# Recognition of RimM by a nanobody

The target is ribosome maturation factor RimM from an unclassified Helicobacter.

Target sequence: MLLVLRLGASVGVKGLMRFTLISDFPEFLKVGRVLYSKTLKSFEIAYISLEKSHIGFKDVNSLESAKLLTNTELFASEDESKKELLLKEDEYFYDDVVGLSVIEDSKVLGKVVDIQRINTTDYLHVKTPEGKIFLLPYIDRFVLKIDLESKSLFSIDALYLLP

Starting nanobody, numbered sequentially along the chain: DVQLVESGGGSVQAGGSLRLSCAASGKTSSIYSMGWFRQAPGKEREGVAAGLRRSGSTYYADSVKGRFTVSLDNAENTVYLQMNSLKPEDTALYYCAASRYISKRREVWENFDYWGQGTQVTVSS

This is the structural model for those sequences.
Amino acid sequence: MLLVLRLGASVGVKGLMRFTLISDFPEFLKVGRVLYSKTLKSFEIAYISLEKSHIGFKDVNSLESAKLLTNTELFASEDESKKELLLKEDEYFYDDVVGLSVIEDSKVLGKVVDIQRINTTDYLHVKTPEGKIFLLPYIDRFVLKIDLESKSLFSIDALYLLP
Amino acid sequence: DVQLVESGGGSVQAGGSLRLSCAASGKTSSIYSMGWFRQAPGKEREGVAAGLRRSGSTYYADSVKGRFTVSLDNAENTVYLQMNSLKPEDTALYYCAASRYISKRREVWENFDYWGQGTQVTVSS
């Protein structure tokens, strides 16, 4: 599930709402797209204006029903986001990776403080709790996965890279 | 959304120089890397030179090392390509490209998601 937008205040009496766009590809927000809440409740877009930042959903047709959705974060399914993000499984924004806690076998190795590209490989600068920095190559050999919700990067065999 | 606009292309004789520029507009704050690709007729598009906005690091294709220099102006959201000692083999349509993502599985030249329309560079012998 990929975060696309956050709903804001209701607009008028017919169920329209303001939204804050989070996705980098707003042209994928079209009538007929289905978005999901964190609880997997579905919302089909019935109206969209990117210029006004207004959105409306099928079966959300009243001021009262729109107000219940204020501050709701909406996500696109993996299938519907394919064109939207053009991301492979492990593509992340720089700003989303800096600050992650590096965890291996339930042990915190440190935090990512910078990313440096050397030749064709990205290296994470990881600051240990003791204040030392080591380089973690950003490749499958050492990086298992990232979980943005927990702000964690799970490493493998990175213990051998510690200073 | 990011828009990229190239300028500075043209014709030059072998041994000459050209300077390309590319201005980014729109949601430019998330751009991680900017760079240049080229495509000659009948060939695949290939990476030429790119730079990272945060660290200032640059990287180049082997075929242009020592002749081409990429530089970034972060205040103007602009990337430049200084092309010296041009050869007829450098004739191509040159594209500006931008990347907002890192990936542990993509090749670094395959990790660009915004593209300009291209500017033609022609090098005559």

All structures and binding outcomes here are computed predictions, and none comes from an experiment.

## Round 1: R54N/Y101I/R106G

The starting nanobody is the first template. Its CDR2 residue Arg54 lies against target Tyr94 and pairs with Asp95. In CDR3, Tyr101 rests on target Glu91, Tyr92 and Phe93, and Arg106 forms a salt bridge with Glu91. If R54N/Y101I/R106G goes ahead, the template is predicted to be far outperformed as a binder.

The pose shifts. Asn54 hydrogen-bonds to target Tyr94, Asp114 and the Ile115 backbone, Ile101 meets target Leu87, Glu91 and Phe93, and Gly106 makes little contact. No replacement can be credited alone, and all three enter the template.

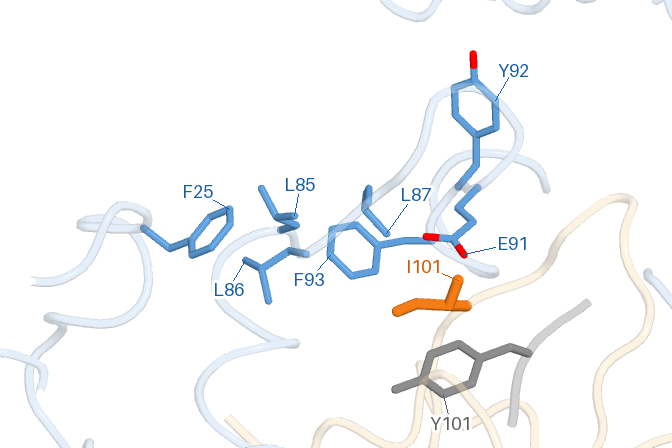
Y101I near target Leu87, Glu91 and Phe93, with the old side chain gray, the new one orange and target residues blue. Throughout, dashed lines are the polar contacts of just the one model drawn; the text goes by what most predictions agree on, which may be fewer bonds.

## Round 2: S30M

Ser30 in CDR1 only grazes target Tyr94 and Asp95. S30M, when placed in the template, shifts predicted binding unfavorably.

Methionine makes no more contact than serine did. Binder Lys27 loses its salt bridge to target Asp95, which may outweigh the packing gained elsewhere.

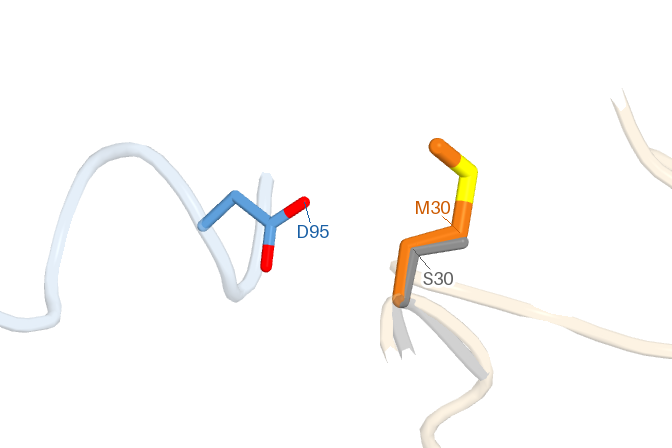
S30M near target Asp95, with the old binder laid onto the new pose.

## Round 3: L52E

Leu52 in CDR2 rests against target Arg117. With L52E in place, the target is predicted to be engaged far worse than by the template.

Glutamate keeps the packing and hydrogen-bonds to the Arg117 backbone, but forms no salt bridge. Binder Tyr32 trades its bond to that backbone for one to the side chain and loses its packing against target Ile115 and Asp122. A poorly compensated charge and a disturbed tyrosine are plausible costs.

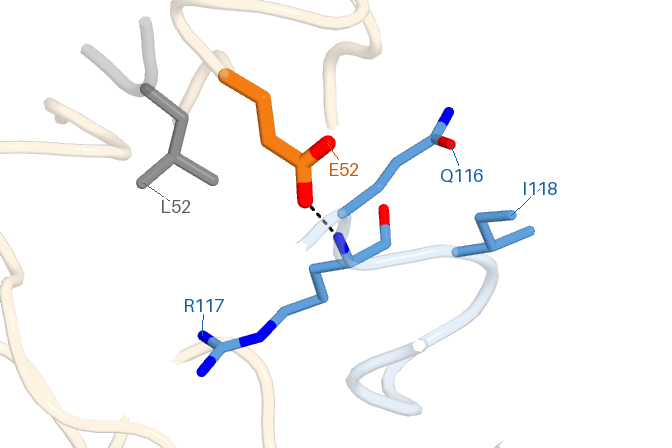
L52E beside target Gln116, Arg117 and Ile118.

## Round 4: R100F/R105K/F112W

In CDR3, Arg100 lies on target Phe93 and bonds backbone to backbone with Tyr94. Binder Arg105 forms salt bridges with target Asp90 and Glu91, while binder Phe112 has no lasting contact. Next to the template, the R100F/R105K/F112W variant is predicted to bind far worse.

Phe100 preserves the old contacts and Trp112 stays off the target, but Lys105 holds neither salt bridge. Lysine may be a poor substitute for arginine's broad guanidinium group, although the other replacements could also contribute.

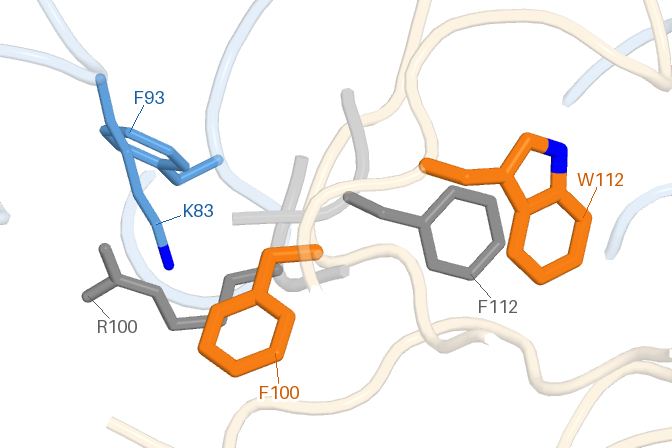
R100F and F112W with target Lys83 and Phe93.

## Round 5: Y32K/S103H/G106W

Tyr32 in CDR1 sits against target Tyr94, Ile115 and Asp122, hydrogen-bonding to Asp122 and the Arg117 backbone. Binder Ser103 and Gly106 only brush the target. Against the template, the Y32K/S103H/G106W variant loses heavily on predicted affinity.

No reliable pose emerges. Removing a well-connected ring and enlarging two small residues could each do harm, and their effects cannot be separated.

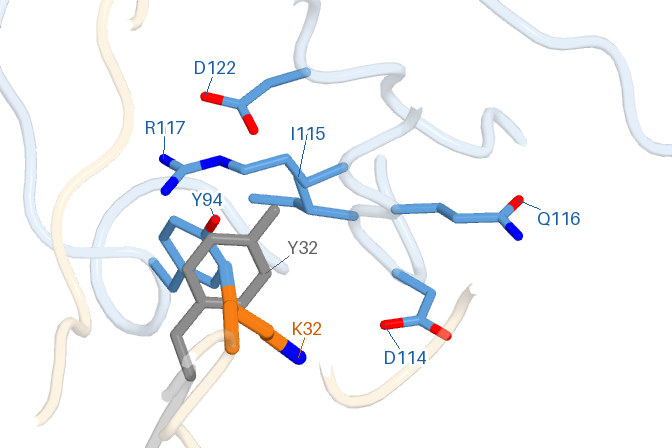
Y32K among target Tyr94, Ile115, Arg117 and Asp122.

## Round 6: Y32G

This replacement changes only binder Tyr32, which spans the target's helical Tyr94 and strand residues Ile115 and Asp122. If Y32G goes ahead, the template is expected to remain much the better binder.

The variant cannot be placed confidently on the target. Glycine offers neither a ring for packing nor a hydroxyl for bonding, which suggests that the tyrosine is an anchor.

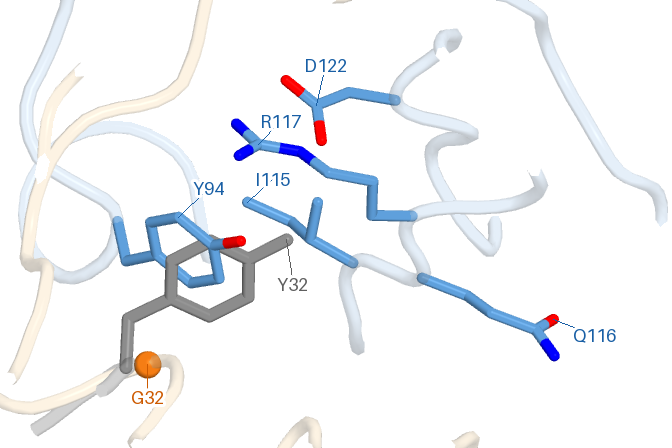
Y32G with target Tyr94, Ile115, Arg117 and Asp122.

## Round 7: N54L

Binder Asn54 hydrogen-bonds to target Tyr94, Asp114 and the Ile115 backbone. N54L, when placed in the template, shifts predicted binding sharply for the worse.

There is no dependable pose to inspect. Leucine is close to asparagine in size, but its side chain cannot form hydrogen bonds, so the missing amide is the likely cause.

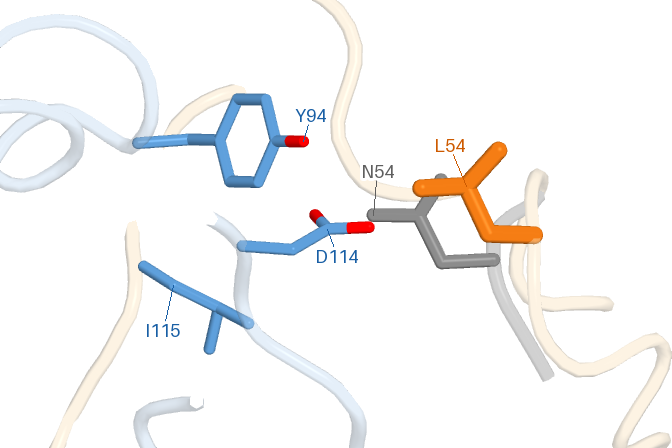
N54L near target Tyr94, Asp114 and Ile115, with the variant laid onto the earlier pose.

## Round 8: N54Y

Tyrosine now takes the place of binder Asn54, the partner of target Tyr94, Asp114 and Ile115. With N54Y in place, modelled engagement of the target is far poorer than with the template.

The pose is again uncertain. Tyrosine can form hydrogen bonds, but its hydroxyl lies at the end of a bulky ring, probably too far out to imitate the amide.

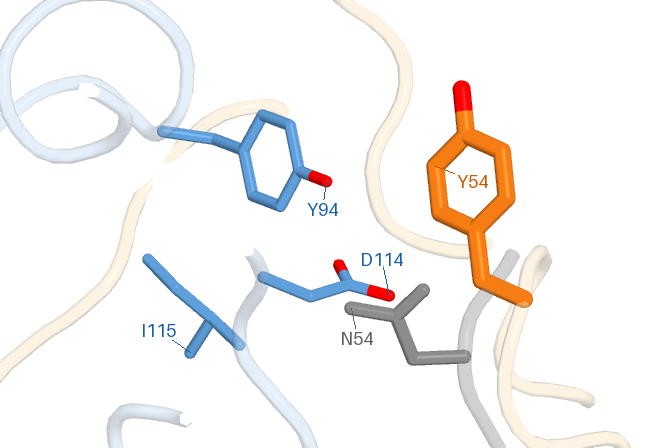
N54Y beside target Tyr94, Asp114 and Ile115.

## Round 9: S55Q

Ser55 in CDR2 lies against target Gln116. Next to the template, the S55Q variant is predicted to bind better.

Glutamine only skims Gln116, while the backbone of binder Ser103 gains a hydrogen bond to target Asp122. The local contacts do not explain the improvement, which may be indirect. S55Q joins the template.

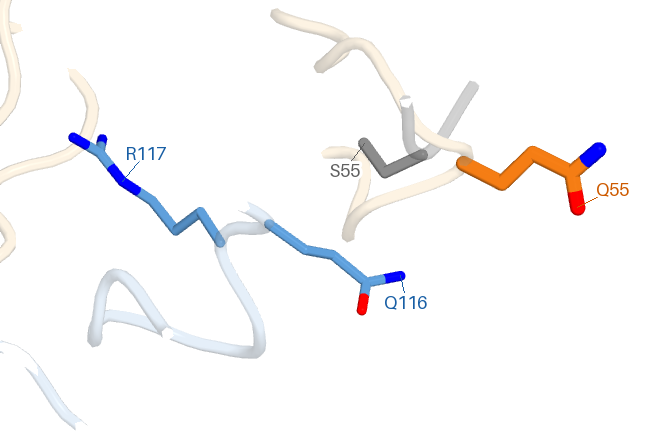
S55Q near target Gln116 and Arg117.

## Round 10: I31L

Ile31 in CDR1 has no persistent contact with the target. Against the template, the I31L variant roughly ties on predicted affinity.

Leucine just reaches target Tyr94, and exchanging similar side chains at the margin seems to matter little. The template keeps Ile31.

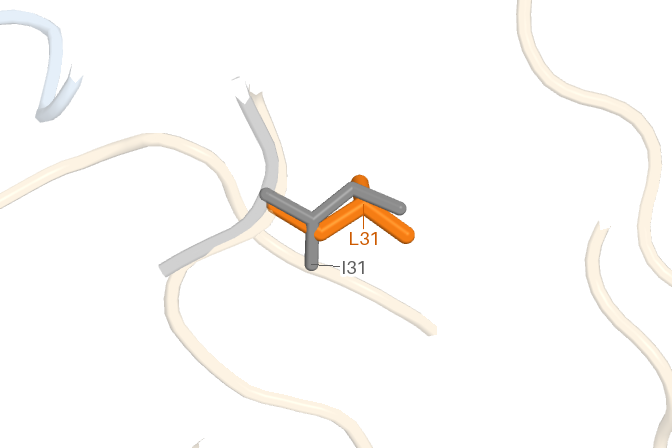
I31L, with no target residue close enough to be drawn.

## Round 11: S57F

Ser57 in CDR2 bonds backbone to backbone with target Arg117 and also hydrogen-bonds to the Asn119 backbone. If S57F goes ahead, the template is predicted to be the better binder.

Phe57 finds no stable contact, and backbone hydrogen bonds from binder Ser103 and Glu107 also disappear. The ring probably cannot fit where the two main chains approach so closely.

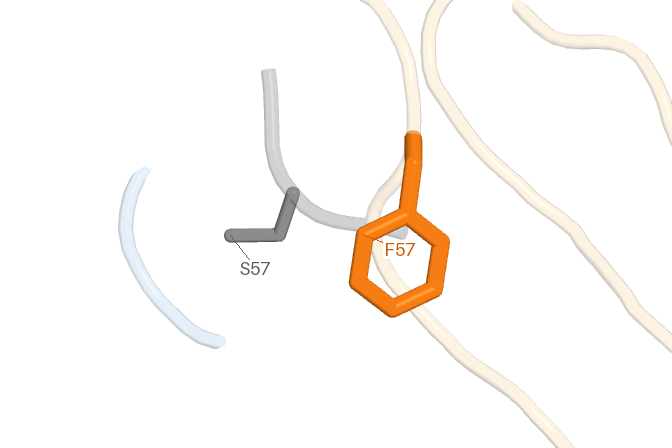
S57F, with the old binder laid onto the new pose and no target residue near enough to be drawn.

## Round 12: L52S

Binder Leu52 still leans on target Arg117. L52S, when placed in the template, shifts predicted binding favorably.

Serine scarcely reaches Arg117, but binder Tyr32 now packs against that arginine and binder Asn54 against target Gln116. A small, neutral residue may let its neighbors settle closer, even though binder Lys27 loses a salt bridge and Glu107 a hydrogen bond. L52S is carried forward.

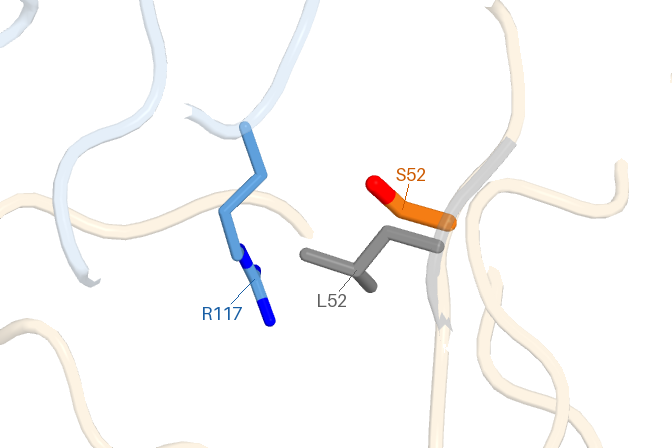
L52S beside target Arg117.

## Round 13: N54S/Y59T/G106A

Binder Asn54 now contacts target Asp114 and Gln116. Binder Tyr59 covers target Arg117 and Asn119, bonding to the latter's backbone, and Gly106 grazes target Thr120. With N54S/Y59T/G106A in place, the target is predicted to be engaged far worse than by the template.

Ser54 bonds to the target's Ile115 backbone and Ala106 gains packing, but Thr59 loses touch. Binder Arg53 releases target Tyr94, and binder Ser57 loses its main-chain bond to Arg117. A general loosening of CDR2 seems likely, though no single replacement can be blamed.

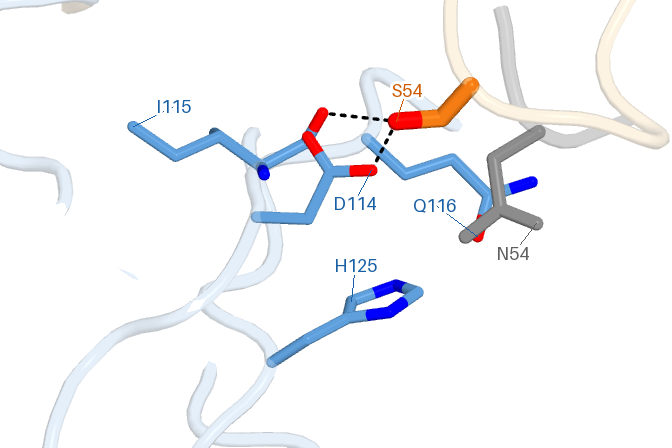
N54S with target Asp114, Ile115, Gln116 and His125.

## Round 14: I101K/S103G/D113P

In CDR3, Ile101 contacts target Leu87, Glu91 and Phe93, the Ser103 backbone bonds to target Asp122, and Asp113 has no steady partner on the target. Next to the template, the I101K/S103G/D113P variant is predicted to bind worse.

Gly103 keeps the backbone bond. Lys101 gains a salt bridge to target Glu91, but binder Arg105 loses its own, so the charge pairing may merely have moved. Glycine and proline could also alter the loop's conformational preferences.

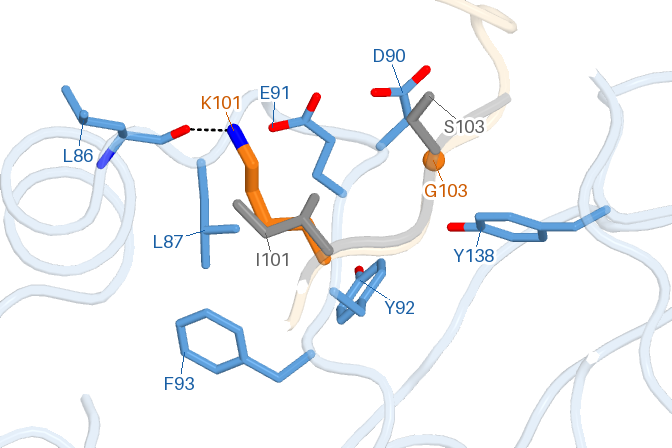
I101K and S103G near target Leu87, Glu91, Phe93 and Tyr138.

## Round 15: S52D/S57A/D113L

Binder Ser52 lightly touches target Arg117, while binder Asp113 makes no regular contact. Binder Ser57 bonds to the backbones of target Arg117 and Asn119 and packs against Ile118 and Asn119. Against the template, the S52D/S57A/D113L variant loses on predicted affinity.

Asp52 meets Arg117 without a salt bridge, as glutamate did, and Leu113 brushes target Phe93. Ala57 keeps the main-chain pairing but loses the Asn119 bond and the Ile118 contact. The missing hydroxyl, the added acid or both may be responsible.

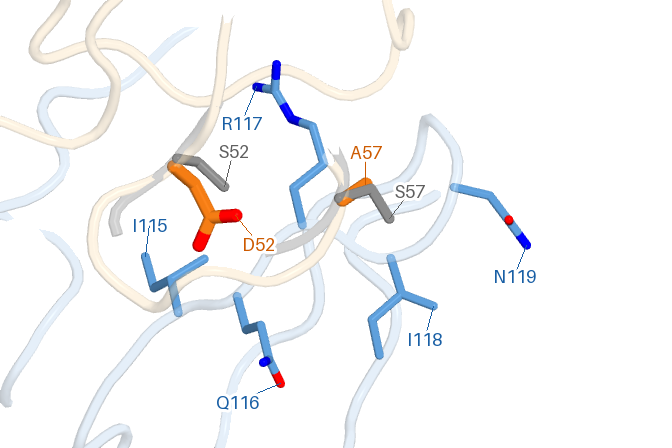
S57A and S52D along target Gln116, Arg117, Ile118 and Asn119.

## Round 16: G56R

Gly56 in CDR2 makes only glancing contact with target Gln116 and Arg117. If G56R goes ahead, the template is expected to stay the better binder.

Arginine packs against Gln116, but binder Asn54 loses its hold on that residue and binder Ser57 its main-chain pairing with Arg117. Glycine probably provides the room or backbone geometry that these neighbors need.

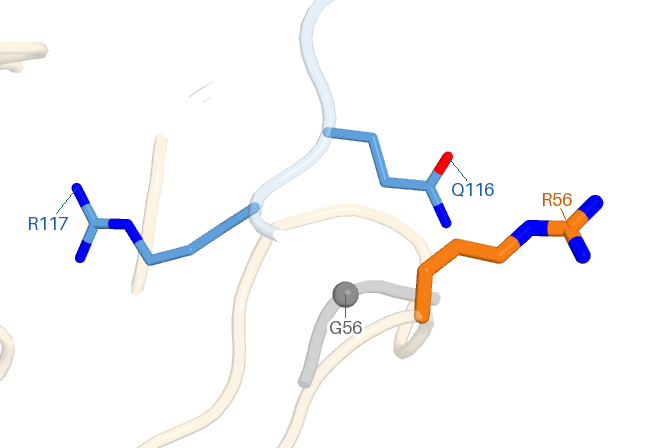
G56R beside target Gln116 and Arg117.

## Round 17: N54Y

In a template that now carries Ser52 and Gln55, Asn54 packs against target Asp114 and Gln116, and its backbone bonds to Gln116. N54Y, when placed in this template, shifts predicted binding unfavorably.

Tyrosine only skims the site, and binder Arg53 loses its hydrogen bond to target Tyr94. As in round 8, the ring appears to suit this position less well than a compact amide.

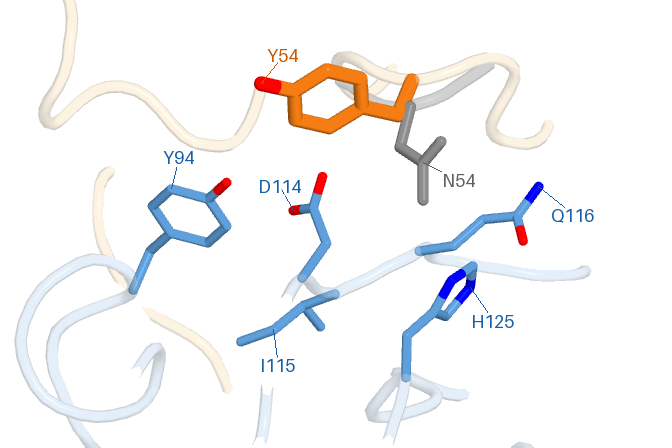
N54Y near target Tyr94, Asp114, Ile115 and Gln116.

## What RimM wants from a binder

The best design carries L52S/R54N/S55Q/Y101I/R106G. Its interface is modelled with confidence, and it is predicted to bind far better than the starting nanobody.

Final sequence: DVQLVESGGGSVQAGGSLRLSCAASGKTSSIYSMGWFRQAPGKEREGVAAGSRNQGSTYYADSVKGRFTVSLDNAENTVYLQMNSLKPEDTALYYCAASRIISKRGEVWENFDYWGQGTQVTVSS

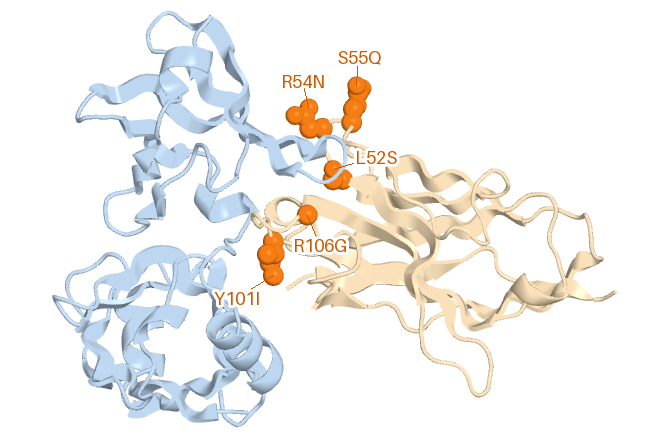
The final complex, with the target pale blue, the binder pale orange and side chains that differ from the start shown as orange spheres.

The predictions favor a close fit along the target from Asp114 to Asn119. On the binder, this means tyrosine at 32 for both packing and hydrogen bonds, a small neutral residue at 52, asparagine at 54, glycine at 56 and serine at 57. Glutamine is preferred to serine at 55, for unclear reasons. Binder Arg53 and Tyr59 add contacts, though neither is tested alone.

In CDR3, the favored design pairs the backbones of Arg100 and Ile102 with target Tyr94 and Tyr92, and uses Ile101 and Ile102 for hydrophobic packing. Binder Lys104 forms a salt bridge with target Asp140, and binder Arg105 with target Asp90 and Glu91. These preferences rest on modelled contacts and combined replacements, so they are less certain.

The predictions disfavor removing the binder's Tyr32 ring, putting leucine or tyrosine at 54, adding bulk at 56 or 57, and placing methionine at 30. They also disfavor an acid at 52, even with the target's Arg117 close by.